The target is a very-long-chain (3R)-3-hydroxyacyl-CoA dehydratase from Pentapetalae.

Target sequence: MPAFSKLYLFAYNSLQAFGWAVSLLAILINFFSTHSLDGAYASAGDLICLLQTVSFLEVIHGALGIVPSGVLFPFMQWGGRTHFVLAIVRQIVEVQELPSVFITFVAWSIAEI

Starting binder: MSESVRRRVDRLLLAHEVFDVLFLSLFAIVSERGGGEPDLLAIVFGFFAFFAYIYYEIKRTLREDEEEEENS

In silico complex, binder last:
């Protein structure tokens, strides 16, 4: 793998992991401060939407062949998560406080670090 | 919104994420084992059609709850 691609992927993955670490911290600080699950989107929702949108680059990485992922699987994975957070949770204010949003955001944050 | 509506919408959101994880895991396993040439168009459409259905059901459930509150 060319040195530039290796350096680029390291920088991309580090920035993503840092962003997800910040989102997890924000969610946990709110949870322990308020003793409630319902502030997860308010604490980290905008950051998570940004991180998830930018992660489309991972589809592009597969298309360029700099990672061995292919295109179809990364695209479907990106699409499912983007639909959850951008099409449902960001658009429908009534669901933002639900426990499923909290647990999903925590799980995504841990997985992406 | 009522507690029963809250639980239904919460279950729909959980189903969305569970389906996402399970479907993609199964797809990855089947693809790795060389399961032939499945109808990729149907697989992709089925995957995203489920998500669209979840969105529609959440919106419908919330709309019906609003209408009940207005008419009571």
């Amino acid at each position: 793998m060319p040195a530039f691609s290796k350096l680029y992927l390291f920088a991309y993955n580090s920035l993503q992991a840092f962003g997800w670490a910040v989102s997890l911290l924000a969610i946990l600080i709110n949870f322990f401060s308020t003793h409630s699950l319902d502030g997860a989107y308010a604490s980290a929702g905008d950051l998570i939407c940004l991180l998830q949108t930018v992660s489309f680059l991972e589809v592009i990485h597969g298309a360029l062949g700099i990672v061995p992922s292919g295109v179809l699987f990364p695209f479907m994975q990106w699409g499912g998560r983007t639909h959850f957070v951008l099409a449902i949770v960001r658009q429908i204010v009534e669901v933002q406080e639900l426990p499923s949003v909290f647990i999903t955001f925590v799980a995504w944050s841990i997985a992406e670090i | 919104m009522s507690e029963s509506v809250r639980r239904r919408v919460d279950r729909l959101l959980l189903a969305h994420e569970v389906f996402d994880v399970l479907f993609l895991s199964l797809f990855a396993i089947v693809s790795e084992r060389g399961g032939g040439e499945p109808d990729l168009l149907a697989i992709v459409f089925g995957f995203f059609a489920f998500f669209a259905y979840i969105y529609y059901e959440i919106k419908r459930t919330l709309r019906e709850d609003e209408e009940e509150e207005e008419n009571s």

All structures and binding changes described here were predicted by computation, and none was observed experimentally.

## Step 1: Met1 and Tyr55

With binder Met1 changed to Ile and Tyr55 to Phe, predicted binding was strongly disfavoured relative to the starting design, which remained the reference. Met1, in the terminal loop, had only grazed target Glu94 and Leu98, and Ile made no steady contact. On the second helix, Phe55 packed against target Ile88 and Ile92 as Tyr had. These small differences did not explain so large a drop.

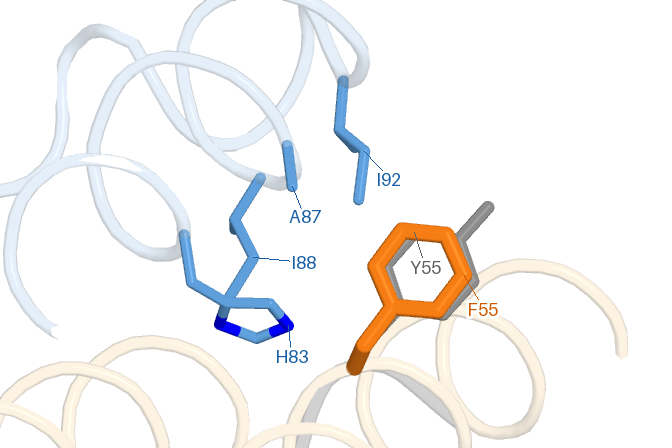
Tyr55 to Phe near target Ile88 and Ile92, with the old side chain gray, the new one orange and target residues blue. Here and below, any dashes link polar atoms that lie close in one sampled model; the text goes by what most predictions agree on, which may be fewer bonds.

## Step 2: Phe48 and Leu62

The bottom line on Phe48 to Met with Leu62 to Pro was much poorer predicted binding, with no reliable pose. Both sat on the second helix, where Phe48 had covered target Phe75, Met76 and Gly79, and Leu62 had met target Glu94. Losing the ring could have loosened the packing, and proline could have disrupted the helix.

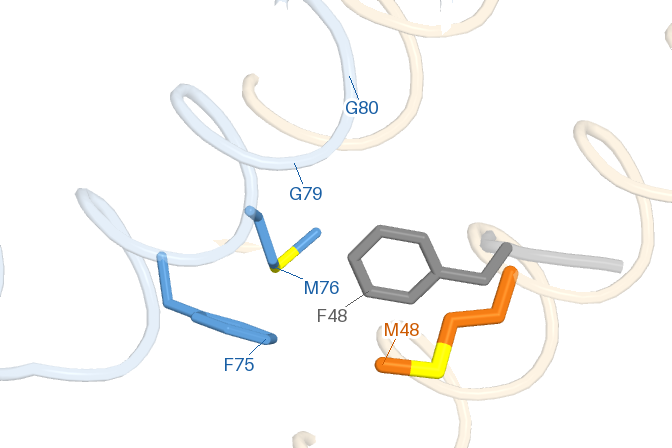
Phe48 to Met beside target Phe75, Met76, Gly79 and Gly80.

## Step 3: Asp10 and Phe48

The variant carrying Asp10 to Lys and Phe48 to Ala was predicted to bind far less tightly than the reference and could not be placed with confidence. Asp10, on the first helix, had packed against target Leu98 and Pro99 and hydrogen-bonded to target Ser100, including its backbone. Lysine cannot accept such bonds through its side chain, and alanine has little to replace a ring with, so either could have been responsible.

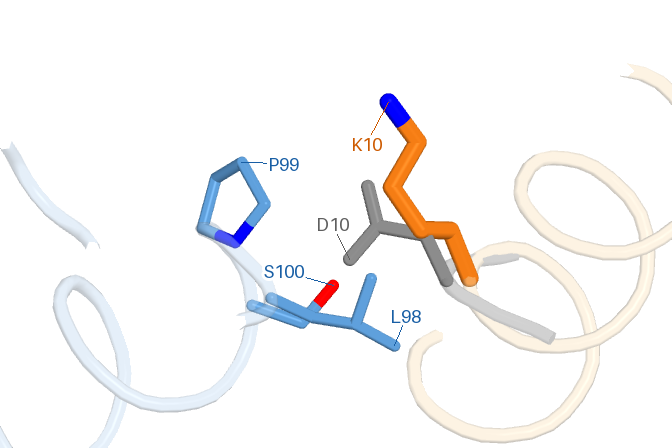
Asp10 to Lys beside target Leu98, Pro99 and Ser100.

## Step 4: Leu24 and Leu40

Leu24 to Asn with Leu40 to Phe seemed to diminish predicted affinity sharply. Leu24, on the first helix, had reached target Phe73, Met76 and Gln77, whereas Asn kept only Gln77. Phe40, on the second helix, settled against target Leu72, which Leu had only brushed. Lost coverage around position 24 may have outweighed that gain.

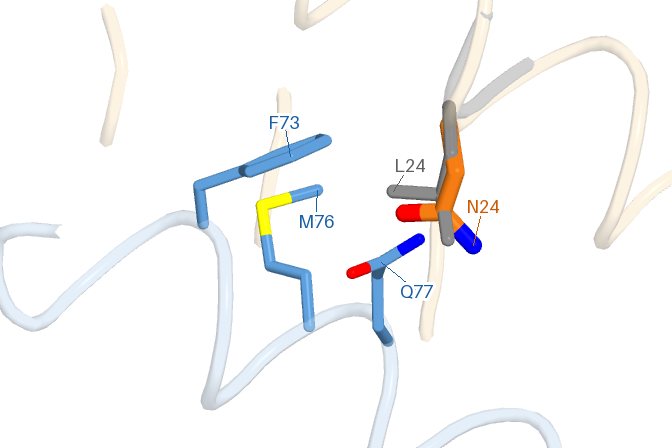
Leu24 to Asn beside target Phe73, Met76 and Gln77.

## Step 5: Asp10 and Glu17

According to the model, Asp10 to Leu with Glu17 to Tyr likely diminished binding greatly, and no dependable pose emerged. Glu17, on the first helix, had lain against target Phe84, Thr104 and Trp108 and hydrogen-bonded to the tryptophan. Tyrosine may have been too bulky there, while leucine could not reproduce the Asp10 side chain's bonds to target Ser100.

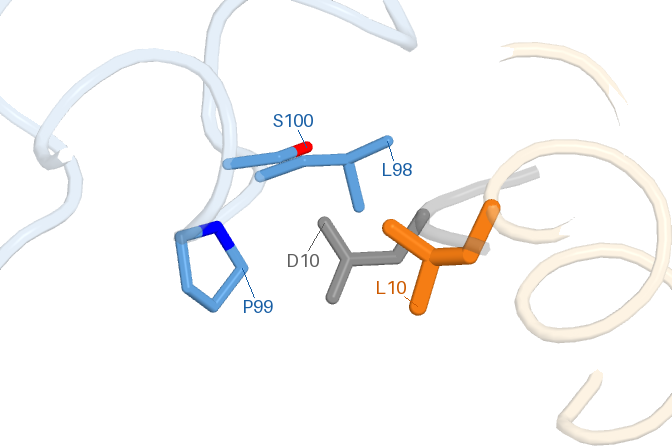
Asp10 to Leu beside target Leu98, Pro99 and Ser100.

## Step 6: Phe47 and Phe51

When Phe47 to Leu and Phe51 to Tyr were applied, the predicted interaction weakened. On the second helix, Leu47 kept target Met76 but no longer reached Gly80. Tyr51 still packed on target Gly80 and His83, but without the backbone hydrogen bond to His83. Binder Phe48 also lost target Phe75 and Gly79. Glycines leave a helix surface exposed, and broad rings probably covered it best.

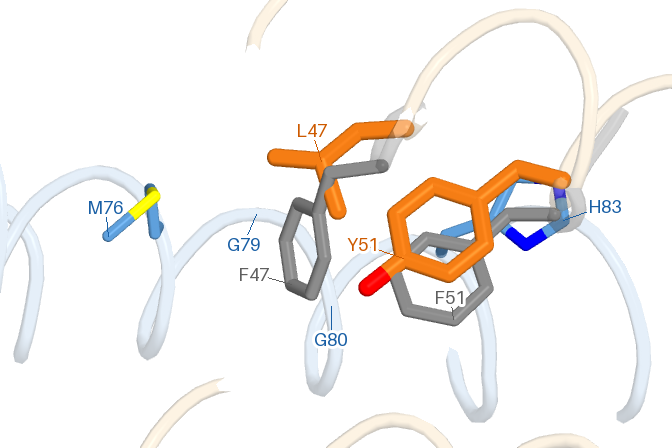
Phe51 to Tyr and Phe47 to Leu near target Met76, Gly79, Gly80 and His83.

## Step 7: Asp10 and His16

Under Asp10 to Leu with His16 to Ser, interaction was predicted to be heavily disfavoured, again without a trustworthy pose. His16, on the first helix, had hydrogen-bonded to target His83 and packed on Phe84, and serine was probably too short to do both. The recurrence of Leu10 cast suspicion on it without isolating it.

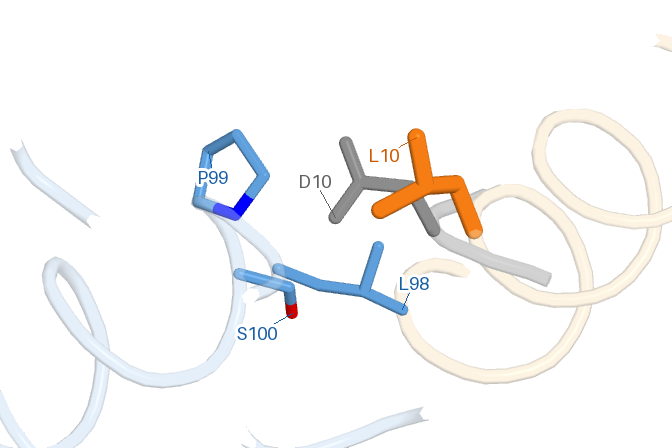
Asp10 to Leu with target Leu98, Pro99 and Ser100.

## Step 8: Glu32 and Phe47

For Glu32 to Lys with Phe47 to Ile, the computed result was much poorer binding. Position 32, on the first helix, made no steady target contact with either charge. Ile47 held target Met76 but lost Gly80, and binder Phe48 again came off target Phe75 and Gly79. The echo of step 6 suggested that the Phe47 ring helped seat its neighbour.

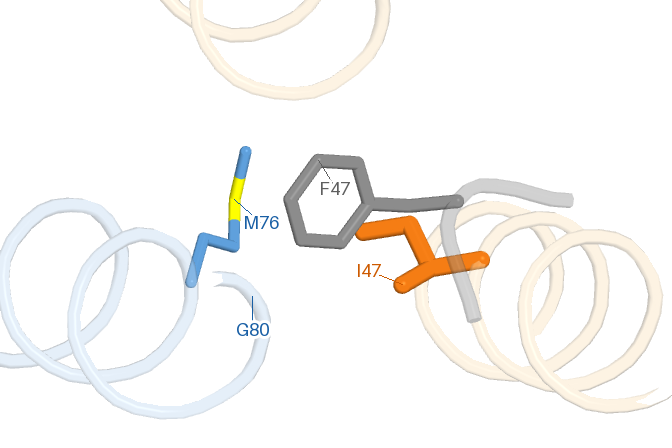
Phe47 to Ile beside target Met76 and Gly80.

## Step 9: Met1 and Leu14

The variant with Met1 to Pro and Leu14 to Phe was predicted to bind about as tightly as the reference and was not kept. Pro1 gave up faint contacts with target Glu94 and Leu98, and position 14, on the first helix, only skimmed target Ser100 either way. Both apparently lay at the margin of the interface.

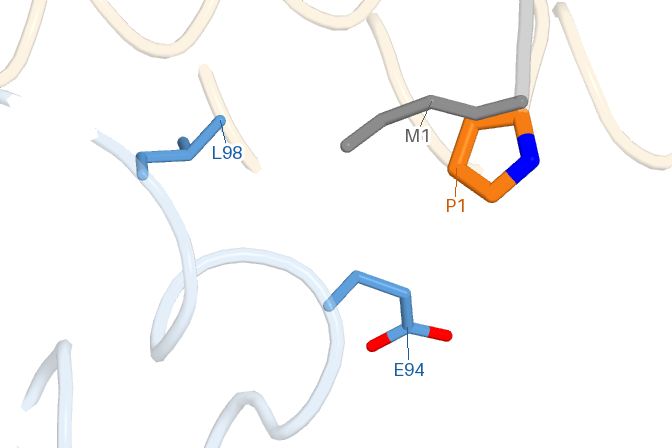
Met1 to Pro near target Glu94 and Leu98.

## Step 10: Tyr55 and Lys59

Tyr55 to Phe with Lys59 to Asp seemed to leave predicted affinity intact, and the reference stayed. Phe55 now only brushed target His83, Ala87, Ile88 and Ile92, and Asp59 lost the lysine's packing on Ile92. Further along, binder Val44 and Phe27 gained target Met76, perhaps compensating. Phe55 could therefore be tolerated, which left step 1 unexplained.

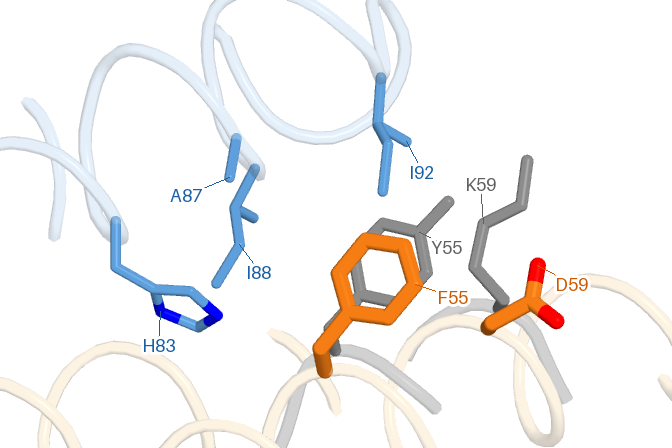
Tyr55 to Phe and Lys59 to Asp near target His83, Ala87, Ile88 and Ile92.

## Step 11: Ala28 and Phe48

By the model's account, Ala28 to His with Phe48 to Met likely diminished binding. Ala28, on the first helix, had been in slight contact with target Phe73; His made no steady contact, and binder Phe27 lost Phe73 too. Met48 retained none of the ring's packing, suggesting that a flexible hydrophobic chain was a poor substitute.

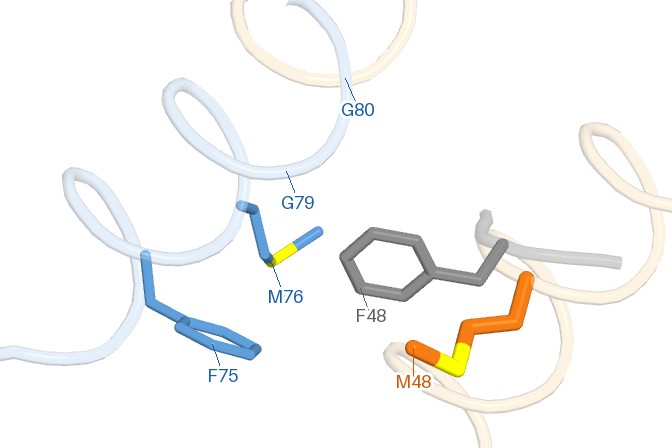
Phe48 to Met near target Phe75, Met76, Gly79 and Gly80.

## Step 12: Arg6 and Glu17

With Arg6 to Trp and Glu17 to Gln applied, the predicted interaction strengthened, and this variant became the reference. Arg6, early in the first helix, had packed on target Leu98, and the broad indole covered Pro99 as well. Gln17 kept the glutamate's contacts, including the hydrogen bond to target Trp108, and binder Leu13 gained target Ile88. Both the added nonpolar surface and the removal of charge beside aromatic rings could have helped.

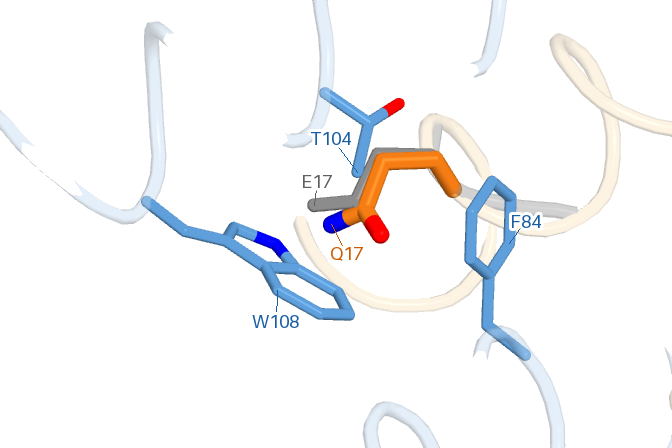
Glu17 to Gln beside target Phe84, Thr104 and Trp108.

## Step 13: Ala28 and Phe47

Under Ala28 to Tyr with Phe47 to Leu, predicted binding was strongly disfavoured against the new reference. Despite its size, Tyr28 only grazed target Phe73, as Ala had. Leu47 again lost target Gly80, binder Phe48 slipped off target Met76 and Gly79, and binder Gln17 lost its bond to target Trp108. Replacing Phe47 once more seemed to unsettle its neighbour.

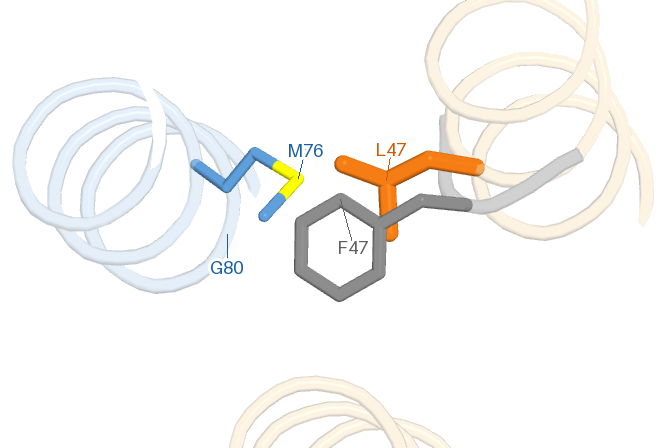
Phe47 to Leu beside target Met76 and Gly80.

## Step 14: Phe48 and Phe51

The verdict on Phe48 to His with Phe51 to Lys was much poorer predicted binding. His48 kept only a light touch on target Phe75, so a smaller, polar ring apparently did not suffice. Lys51 still packed on target Gly80 and His83, but brought a charge onto a largely nonpolar face.

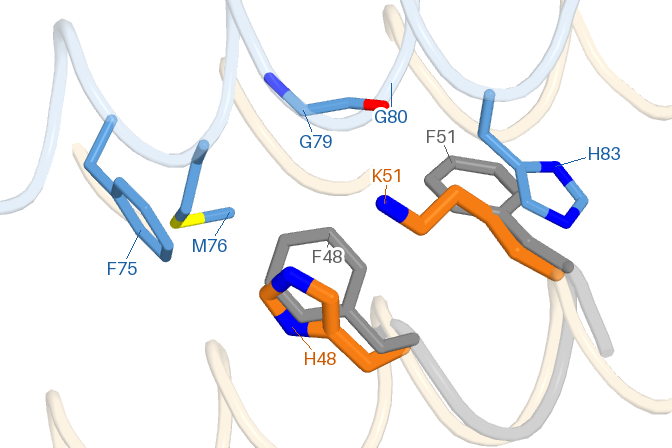
Phe48 to His and Phe51 to Lys near target Phe75, Met76, Gly79, Gly80 and His83.

## Step 15: Gln17 and Ala52

The variant bearing Gln17 to Ile and Ala52 to Gly was predicted to bind less tightly than the reference. Ile17 kept target Phe84 and Thr104 but lost both packing and hydrogen bonding with Trp108, a plausible cost. Position 52 only skimmed target His83 before and after, though glycine may have destabilized the second helix.

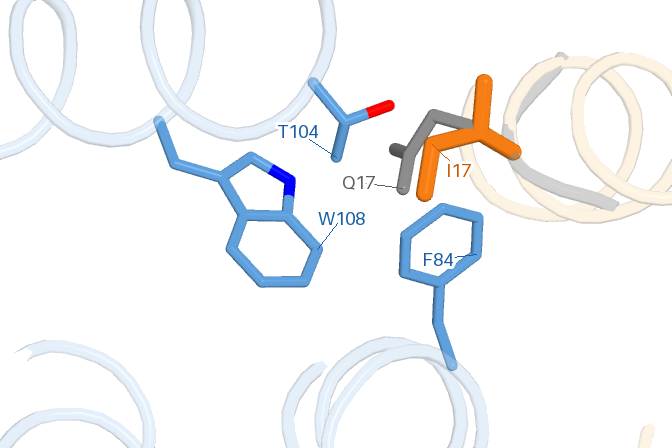
Gln17 to Ile beside target Phe84, Thr104 and Trp108.

## Step 16: Asp10 and Phe48

Asp10 to Glu with Phe48 to Glu appeared to cut predicted affinity severely. Glu10 still hydrogen-bonded to target Ser100 but left Leu98 and Pro99, and binder Val9 and Leu13 lost target Val95, as though the longer side chain had displaced the helix. Glu48 merely brushed target Phe75, offering a carboxylate to a hydrophobic patch.

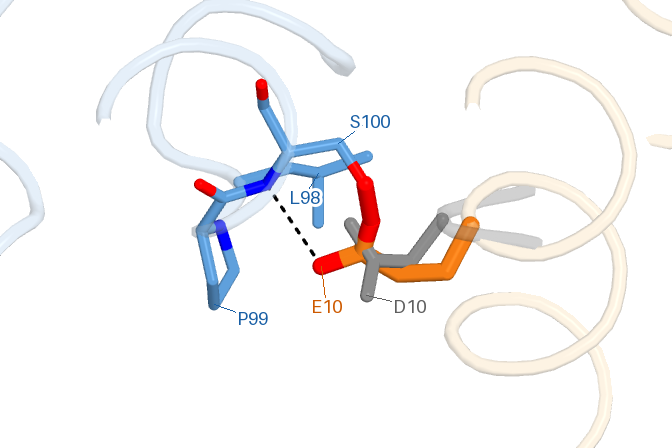
Asp10 to Glu beside target Leu98, Pro99 and Ser100.

## Step 17: Asp10 and Gln17

The model indicated that Asp10 to Val with Gln17 to Tyr likely diminished binding greatly, and gave no convincing pose. As in step 5, the side chain that bonded to target Ser100 became nonpolar while a large ring replaced the partner of target Trp108, so the effects could not be separated.

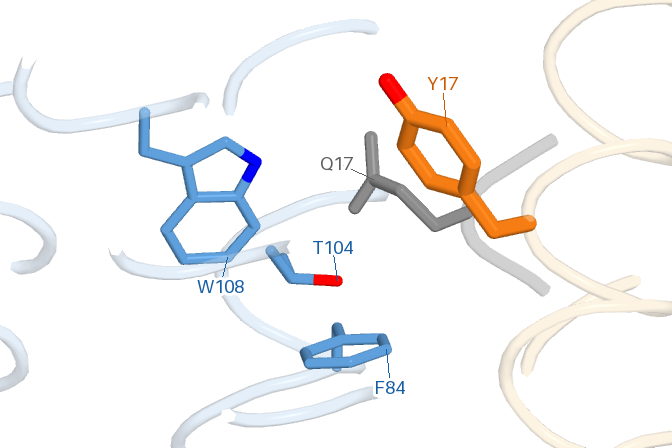
Gln17 to Tyr, laid onto the earlier design's pose, beside target Phe84, Thr104 and Trp108.

## Step 18: Leu24 and Phe51

When Leu24 to Glu and Phe51 to Ile were applied, the predicted interaction strengthened, and both were kept. Glu24 gave up target Met76 but retained Phe73 and Gln77 and added a hydrogen bond to Gln77. It is longer than the Asn of step 4, which may have let it pack and bond at once. Ile51 kept target His83 and lost Gly80, while binder His16 gained Gly80, Phe27 gained target Met76 and Leu41 gained target Leu72. Neither mutation could be credited alone.

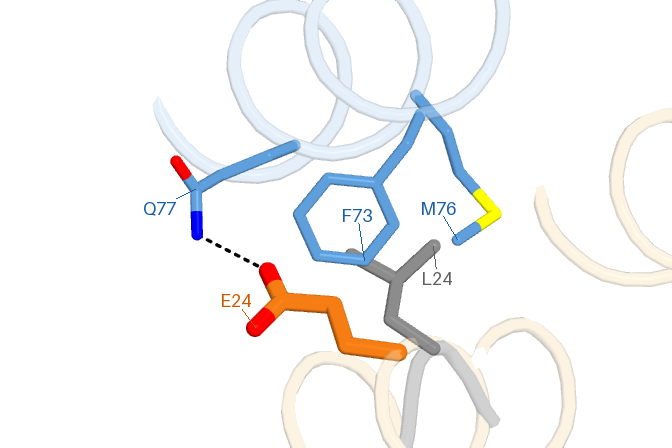
Leu24 to Glu beside target Phe73, Met76 and Gln77.

## What the predictions favoured

The best design carried Arg6 to Trp, Glu17 to Gln, Leu24 to Glu and Phe51 to Ile. It had a confidently modelled interface and was predicted to bind far better than the start.

Final binder: MSESVWRRVDRLLLAHQVFDVLFESLFAIVSERGGGEPDLLAIVFGFFAFIAYIYYEIKRTLREDEEEEENS

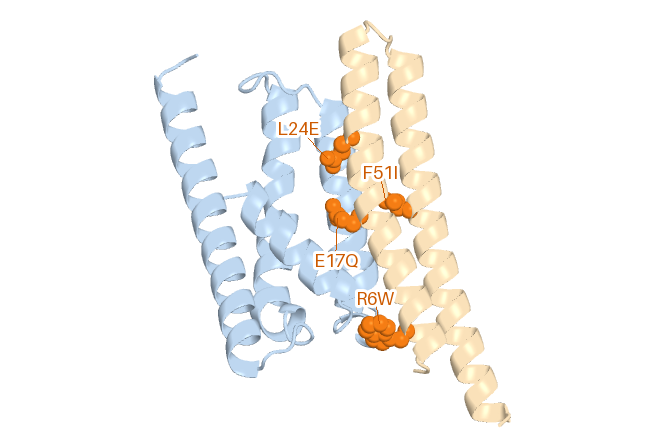
The final complex, with the target pale blue, the binder pale orange and the mutated side chains as orange spheres.

Mutations always came in pairs, so these preferences are inferences. The predictions favoured a largely hydrophobic binder face with precisely placed polar groups. On the first helix, that meant a broad ring at position 6 over target Leu98 and Pro99, a short carboxylate at 10 for target Ser100, and His16 for target His83. It also meant a neutral amide at 17 for target Trp108, and Glu24 spanning target Phe73 and Gln77. Binder Val9, Leu13 and Phe27 supplied nonpolar packing between these sites.

On the second helix, the predictions favoured Phe47 and Phe48 over the target's Met76, Gly79 and Gly80, while position 51 accepted the smaller Ile against target His83. Above all they argued against replacing binder Asp10, Phe47 or Phe48, since every variant that did so fared worse. Tyr or Ile at 17, Asn at 24, and proline or glycine introduced into the second helix also appeared only in variants with weaker predicted binding.